# Substitutions in a minibinder against RimJ

The target is ribosomal protein alanine acetyltransferase RimJ from Mycobacteriales.

Target sequence: MATGALALGLDHCFGPVMLHRVEATVRPENAASRAVLAKVGFREEGLLRRYLEVDRAWRDHLLMAITVEEVYGSVASTLVRAGHASWP

Starting binder sequence: MSDETLTVRLAITRRGEVPVLRAIINDGIYFRLYPSEDAPVDEEQIERMREAARFLIRVFRFLQREENGDDDDDEELRRIVRELAEEERRQ

Modelled complex:
Amino acid sequence: MATGALALGLDHCFGPVMLHRVEATVRPENAASRAVLAKVGFREEGLLRRYLEVDRAWRDHLLMAITVEEVYGSVASTLVRAGHASWP
Amino acid sequence: MSDETLTVRLAITRRGEVPVLRAIINDGIYFRLYPSEDAPVDEEQIERMREAARFLIRVFRFLQREENGDDDDDEELRRIVRELAEEERRQ
């Protein structure tokens, strides 16, 4: 399950790499990216108007984030308990 | 090799002594990685953050293709996960 692989990456970030927060800023119209991020626990934190210049235009971005305090045990185990992922 | 090439720009921005990694993918999707207070602030830590960013980006792009209706290729995903496990052993 590809969602499970993203969860393992976040577990690596919060464990060995010792991060406390991972942010993703994405174009609001990028529904695929938003869905993926939401599945692994990223939360919307706000709309950043004209935040980054992309293709010579300043574009709005949606700020999504996850912090280590939001993970009980691991991200991967949380997804399995919720029925969103399995990993053979 | 038309859509297998990933263009990523990685930049370190410091807030005081603490390195914050920004990863920019092709068309302006950003990831920012914030280390905890207990994390080292040396070049080894920066490299660990770069490798983590690369992993997240590779998996994220794989998931974007799957969410857009492309069937997944479990072999590619397994290779990505295997590379992460190898990286953890080196740390």

All structures and binding changes here are computed predictions, not measurements.

## F31Y, N68Y, R78Y

In the starting design, the first baseline, binder F31 in strand 3 rests on target A24, while helical N68 and R78 make no steady contact. If these substitutions were made, binding would probably be compromised.

Y31 still meets target A24, Y68 stays free and Y78 grazes target M1. Elsewhere, binder F62 loses target A2. The added hydroxyl at 31 may suit a nonpolar site poorly.

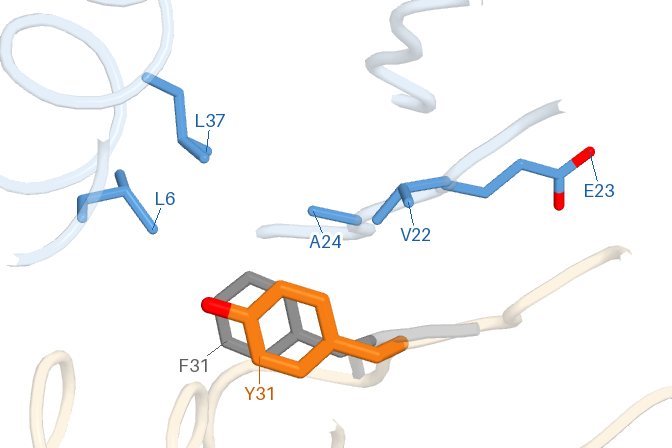
F31Y near target V22, A24 and L37, with the old side chain gray, the new one orange and target residues blue. Throughout, dashed lines are the polar contacts of just the one model drawn; the description keeps to bonds found in a majority of the models.

## P40Y, F60H, N68A

Binder F60 in helix 1 lies against target S33 and L37, loop residue P40 brushes target M18, and N68 has no partner. This mutant is expected to weaken the complex.

H60 only skims target S33, and neither Y40 nor A68 holds a contact. A smaller, more polar ring probably covers this target helix less well.

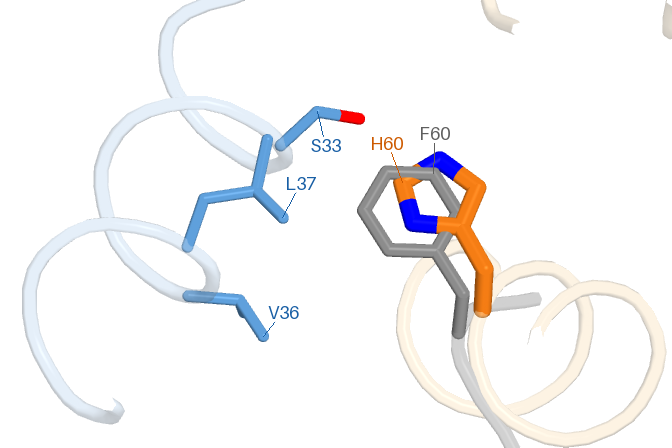
F60H beside target S33, V36 and L37.

## R32Y, P35I, F60L

Binder R32 in strand 3 forms a salt bridge with target E23 and a hydrogen bond with target Y51. P35 lightly touches target M18 to H20, and F60 covers target S33 and L37. Should these substitutions be made, recognition is predicted to deteriorate.

Y32 keeps the hydrogen bond but cannot form the salt bridge, and L60 scarcely reaches the target. These losses likely outweigh the new packing of I35 against target L19.

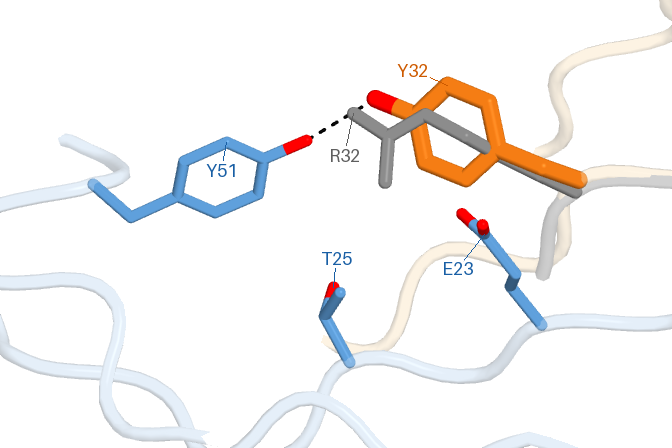
R32Y with target E23, T25 and Y51.

## Y34F, P35I, L84E

Binder Y34 in strand 3 lies across target R21 and E23, hydrogen bonding to the latter. P35 skims target M18 to H20, and L84 in helix 2 meets target L8 and H12. With these changes, binding would probably suffer.

F34 keeps its packing without the side-chain hydrogen bond, I35 adds no firm contact, and E84 disengages. Binder S36 also loses one bond to the target M18 backbone. Any of these losses could contribute.

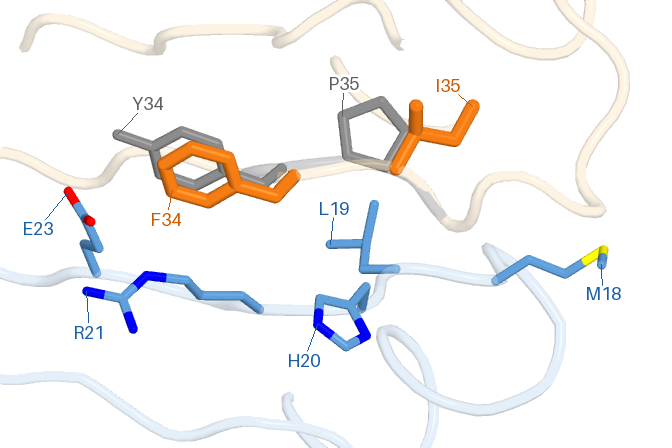
Y34F and P35I along target M18 to R21 and E23.

## R32Y, V59L, L63Y

Binder R32 pairs with target E23 and bonds to target Y51. In helix 1, V59 touches target A5 and L6, and L63 touches target A2 and V36. The substitutions are expected to weaken the complex.

L59 keeps the same partners, and Y63 adds packing against target T3 and L6 as well as hydrogen bonds. Y32, however, loses both polar side-chain interactions. That loss, or crowding from two larger helix residues, may outweigh the gains.

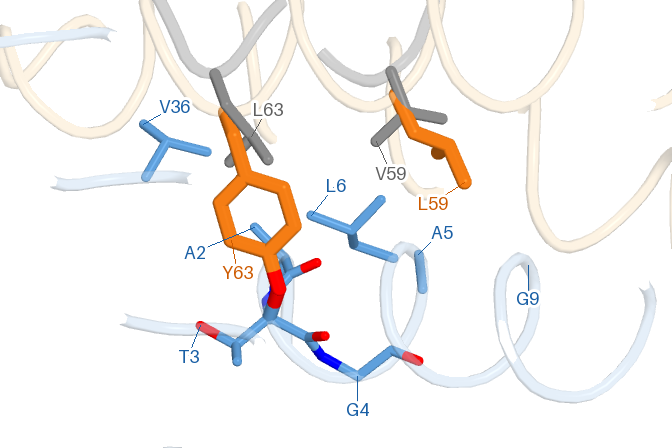
L63Y and V59L among target A2, T3, A5, L6 and V36.

## L56V, F60Q, L84H

Binder L56 in helix 1 sits against target G9 and C13, F60 against target S33 and L37, and L84 against target L8 and H12. Should all three be replaced, modelled recognition deteriorates.

V56 and Q60 hold no steady contacts, and H84 retains only target H12. Shortening one side chain and making its neighbor polar probably thins the hydrophobic face of helix 1.

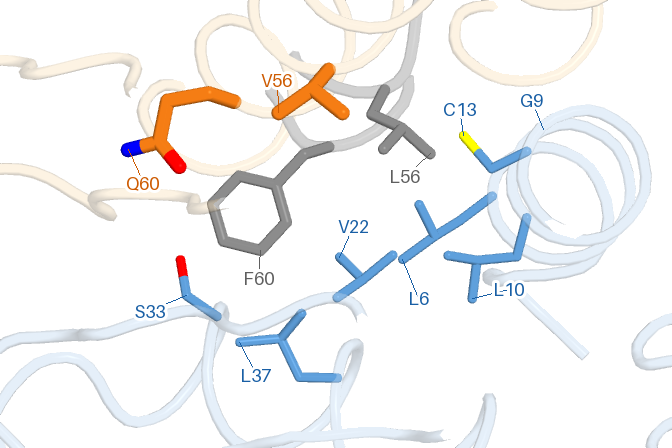
F60Q and L56V with target G9, C13, S33 and L37.

## F31R, Y34E, R78L

Binder F31 contacts target A24, Y34 contacts target R21 and E23, and R78 has no steady partner. If this mutant were made, binding would probably be severely compromised.

The binder can no longer be placed reliably, so its new contacts are unknown. Plausibly, R31 brings charge into a nonpolar site while E34 repels target E23.

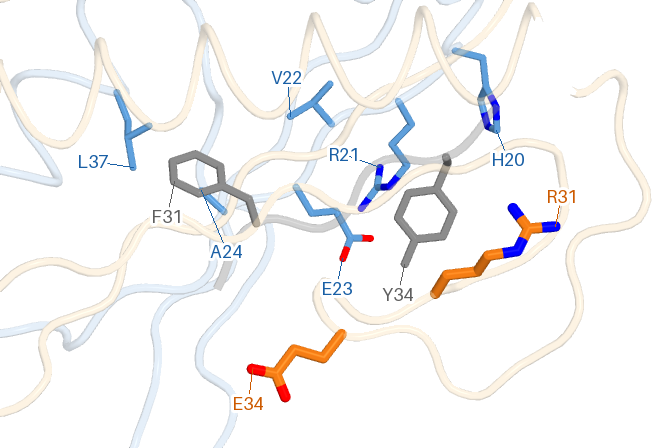
Y34E and F31R laid onto the baseline pose, near target R21, E23, A24 and L37.

## L33F, Y34L, L84S

Binder L33 in strand 3 nestles against target L19 and V22, Y34 spans target R21 and E23, and L84 meets target L8 and H12. These substitutions are expected to strengthen the complex, and all three enter the baseline.

F33 and L34 keep the same packing partners, though the hydroxyl bond to target E23 disappears and S84 leaves the interface. Binder Y30 gains a hydrogen bond with target T25, and binder L56 reaches target L6. The larger F33 may fill its hydrophobic site better, but its effect is not isolated. The tyrosine hydroxyl and the L84 contacts both appear dispensable here.

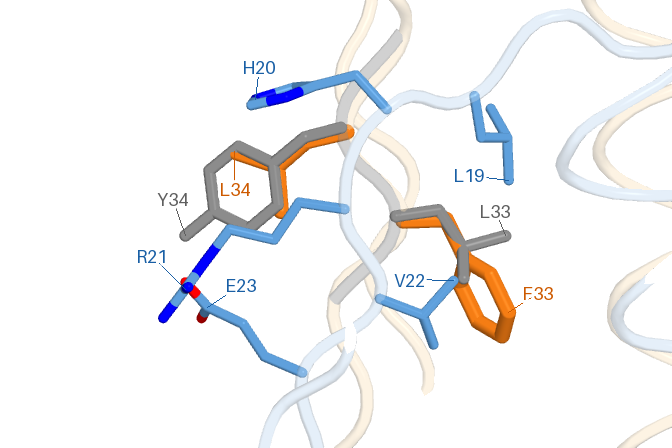
Y34L and L33F along target L19 to E23.

## I12S, F60L, E66R

Binder F60 now covers target S33, V36 and L37, while I12 in strand 1 and E66 in helix 1 make no steady contact. Should these substitutions be made, predicted recognition deteriorates sharply.

L60 retains only target V36, and S12 and R66 gain no partners. Losing the ring probably leaves a gap, and serine may also destabilize the binder's own fold.

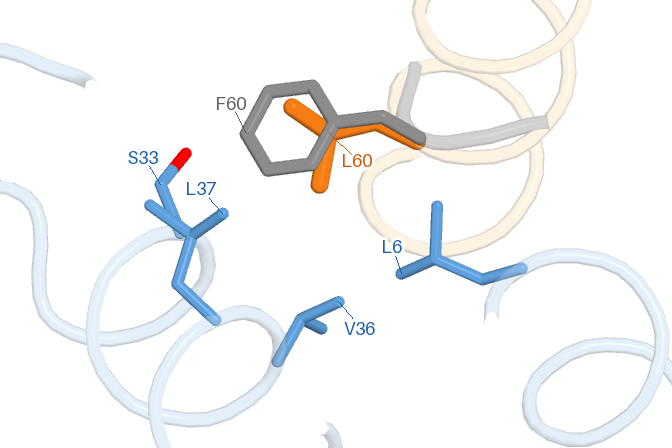
F60L facing target L6, S33, V36 and L37.

## F33W, F55L, L63V

Binder F33 contacts target L19 and V22, F55 in helix 1 lies over target G9, and L63 reaches target A2, T3, L6 and V36. With these replacements, binding would probably be greatly impaired.

W33 keeps both partners, but L55 loses contact and V63 gives up target T3 and L6. Binder Y30 also loses a bond with target T25. The smaller helix residues likely fall short of the target, and tryptophan may shift the strand.

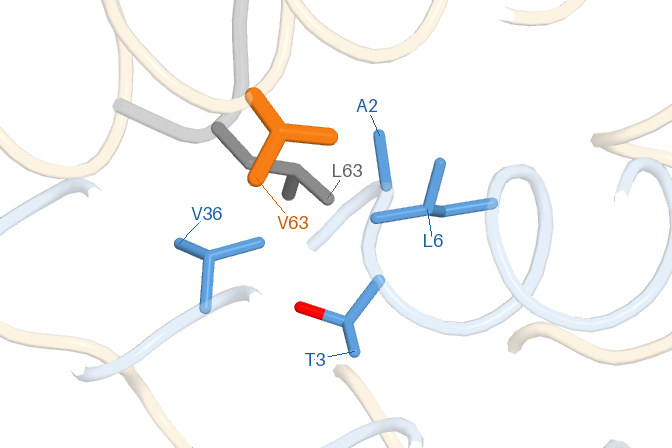
L63V beside target A2, T3, L6 and V36.

## M49V, F60V, L63K

Along binder helix 1, M49 touches target V17 and L19, F60 covers target S33, V36 and L37, and L63 meets target A2, T3, L6 and V36. This mutant is expected to weaken the complex greatly.

Both valines make only glancing contact, and K63 keeps just target A2 and V36. The likely cost is lost hydrophobic packing along the helix, perhaps compounded by valine's low helix propensity.

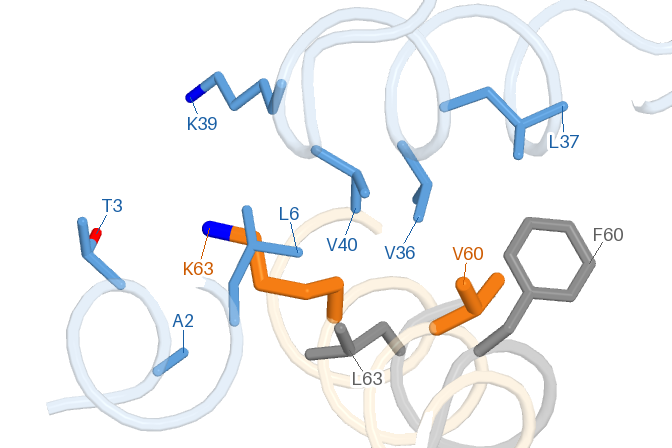
L63K and F60V near target A2, L6, V36, L37 and K39.

## R32A, L34Y, Q64F

Binder R32 makes the salt bridge with target E23, L34 rests on target R21 and E23, and Q64 in helix 1 hydrogen bonds to target S33. Should these changes be made, recognition is predicted to decline.

A32 preserves backbone pairing but loses the salt bridge, and F64 merely brushes target N30 and S33. Y34 recovers its hydrogen bond to target E23, apparently too little to replace two polar interactions.

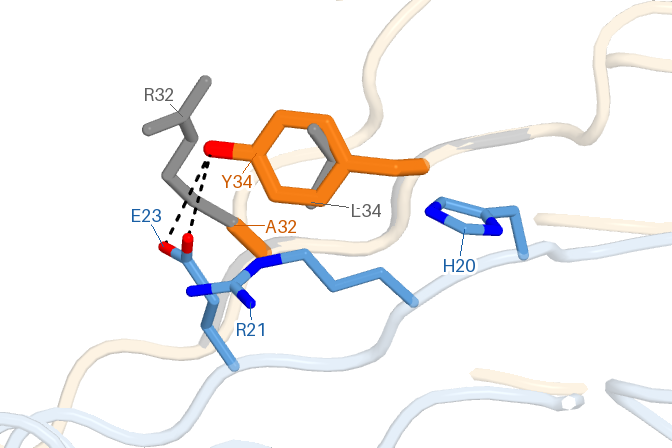
L34Y and R32A opposite target H20, R21 and E23.

## F31M, F33L, R48K

Binder F31 sits on target A24 and F33 on target L19 and V22, while R48 in helix 1 grazes target V17. If these substitutions were made, binding would probably be far weaker.

M31 hardly reaches target A24, although L33 keeps both partners and K48 settles against target V17. Binder M49 loses target V17, and binder L56 loses target L6 and L10. The two rings may therefore help seat helix 1 as well as the strand.

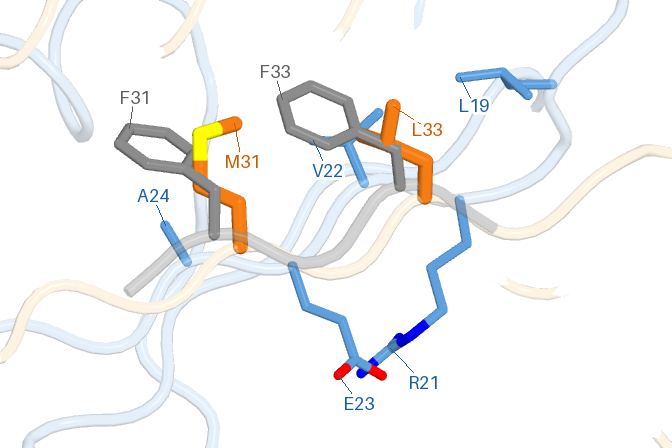
F33L and F31M by target L19, V22 and A24.

## V8I, A11I, A85L

Binder V8 and A11 in strand 1 and A85 in helix 2 have no steady target contacts. The mutant is expected to strengthen the complex, and it becomes the baseline.

The new residues also stay off the target, so contacts do not explain the gain. Larger hydrophobic side chains may pack the binder more firmly, and isoleucine generally favors strands.

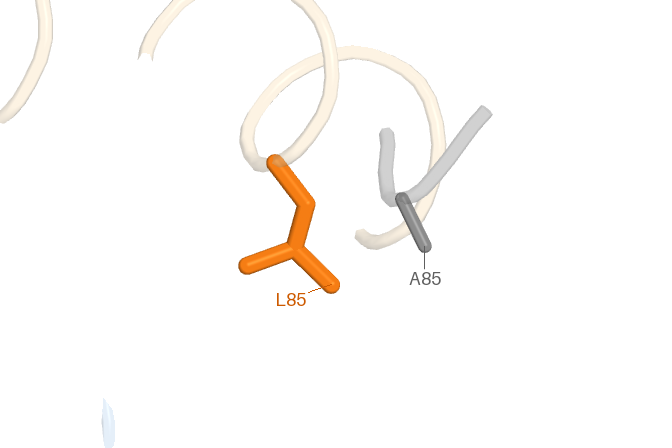
A85L, with no target residue close enough to be drawn.

## R48K, L63G, E67I

Binder R48 skims target V17, and L63 contacts target A2, T3, L6 and V36. E67 in helix 1 lies against target A32 and A35 and forms a salt bridge with target K39. Should these substitutions be made, modelled recognition worsens.

K48 remains marginal, G63 gives up nearly all packing, and I67 trades the salt bridge for contact with target V36. Glycine probably leaves a cavity and loosens the helix, consistent with binder F62 losing target A2.

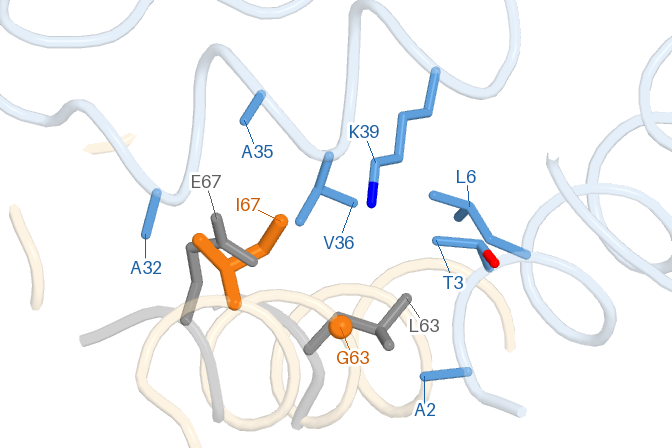
E67I and L63G with target A2, L6, A32, A35, V36 and K39.

## E4K, R9K, Q45Y

Binder Q45 in helix 1 hydrogen bonds to the target V17 backbone, whereas E4 in a loop and R9 in strand 1 lack steady contacts. With these substitutions, binding would probably be compromised.

Y45 keeps that bond and adds packing, binder R48 gains a bond to the target P16 backbone, and both lysines stay free. The contacts do not account for the decline.

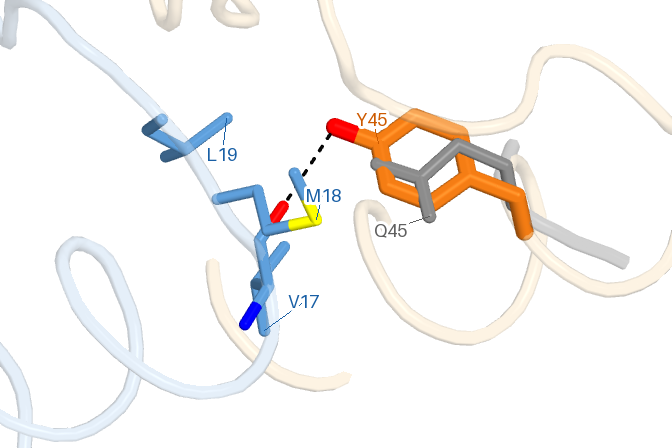
Q45Y next to target V17, M18 and L19.

## R9K, I12A, R50K

Binder R9 and I12 in strand 1 and R50 in helix 1 have no steady partners on the target. These changes are expected to weaken the complex.

None of the replacements engages the target. Binder R48 gains packing against target V17, while binder Y30 loses a bond with target T25. The effect is probably indirect, perhaps through poorer internal packing around binder A12.

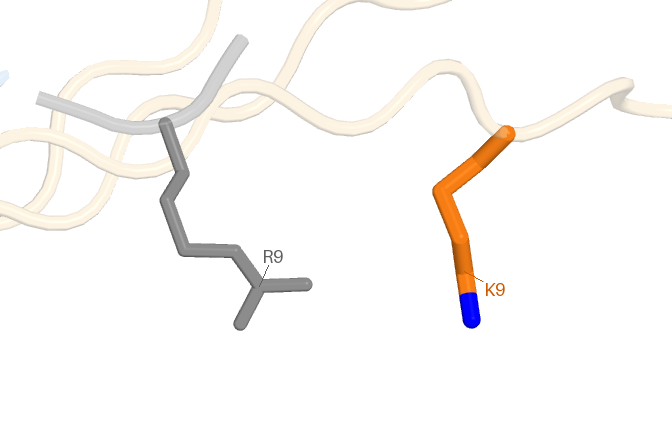
R9K with the baseline binder laid onto the mutant's pose, and no target residue close enough to be drawn.

## The design with V8I, A11I, L33F, Y34L, L84S and A85L

The best design carries these six substitutions. It is predicted to bind far better than the starting binder, and its interface is modelled with confidence.

Final binder sequence: MSDETLTIRLIITRRGEVPVLRAIINDGIYFRFLPSEDAPVDEEQIERMREAARFLIRVFRFLQREENGDDDDDEELRRIVRESLEEERRQ

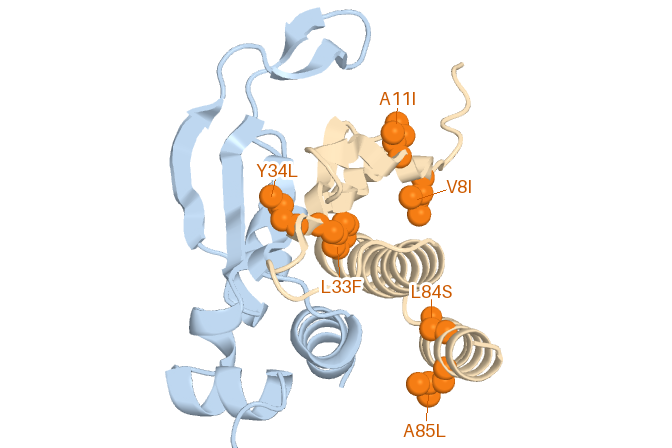
The whole final complex, with the target pale blue, the binder pale orange and side chains that differ from the start as orange spheres.

## What the predictions favor

The predictions favor a binder whose strand 3 and following loop pair with the target backbone from M18 to T25, through binder positions 30, 32, 34 and 36. Every mutant combines three substitutions, so individual side-chain preferences are inferences. The favored strand has phenylalanine at 31 and 33 to cover nonpolar target residues, arginine at 32 to pair with target E23, and leucine at 34, where a side-chain hydrogen bond seems unnecessary.

Binder helix 1 supplies the other main surface, with substantial hydrophobic side chains at M49, F55, L56, V59, F60 and L63. The evidence is broadest for F60 and L63, since every mutant replacing either has weaker predicted binding. Binder Q45, Q64 and E67 add polar contacts with the target's V17 backbone, S33 and K39, respectively. Away from the interface, the predictions favor bulky aliphatic residues at binder positions 8, 11, 12 and 85, and accept serine at 84.

The changes to avoid in the binder, on these predictions, are shrinking the hydrophobic face of helix 1 or making it polar, removing the charge at 32, and introducing charges at 31 and 34 together. Extra contacts alone, such as those from tyrosine at 45 or 63, are not enough reason to keep a substitution.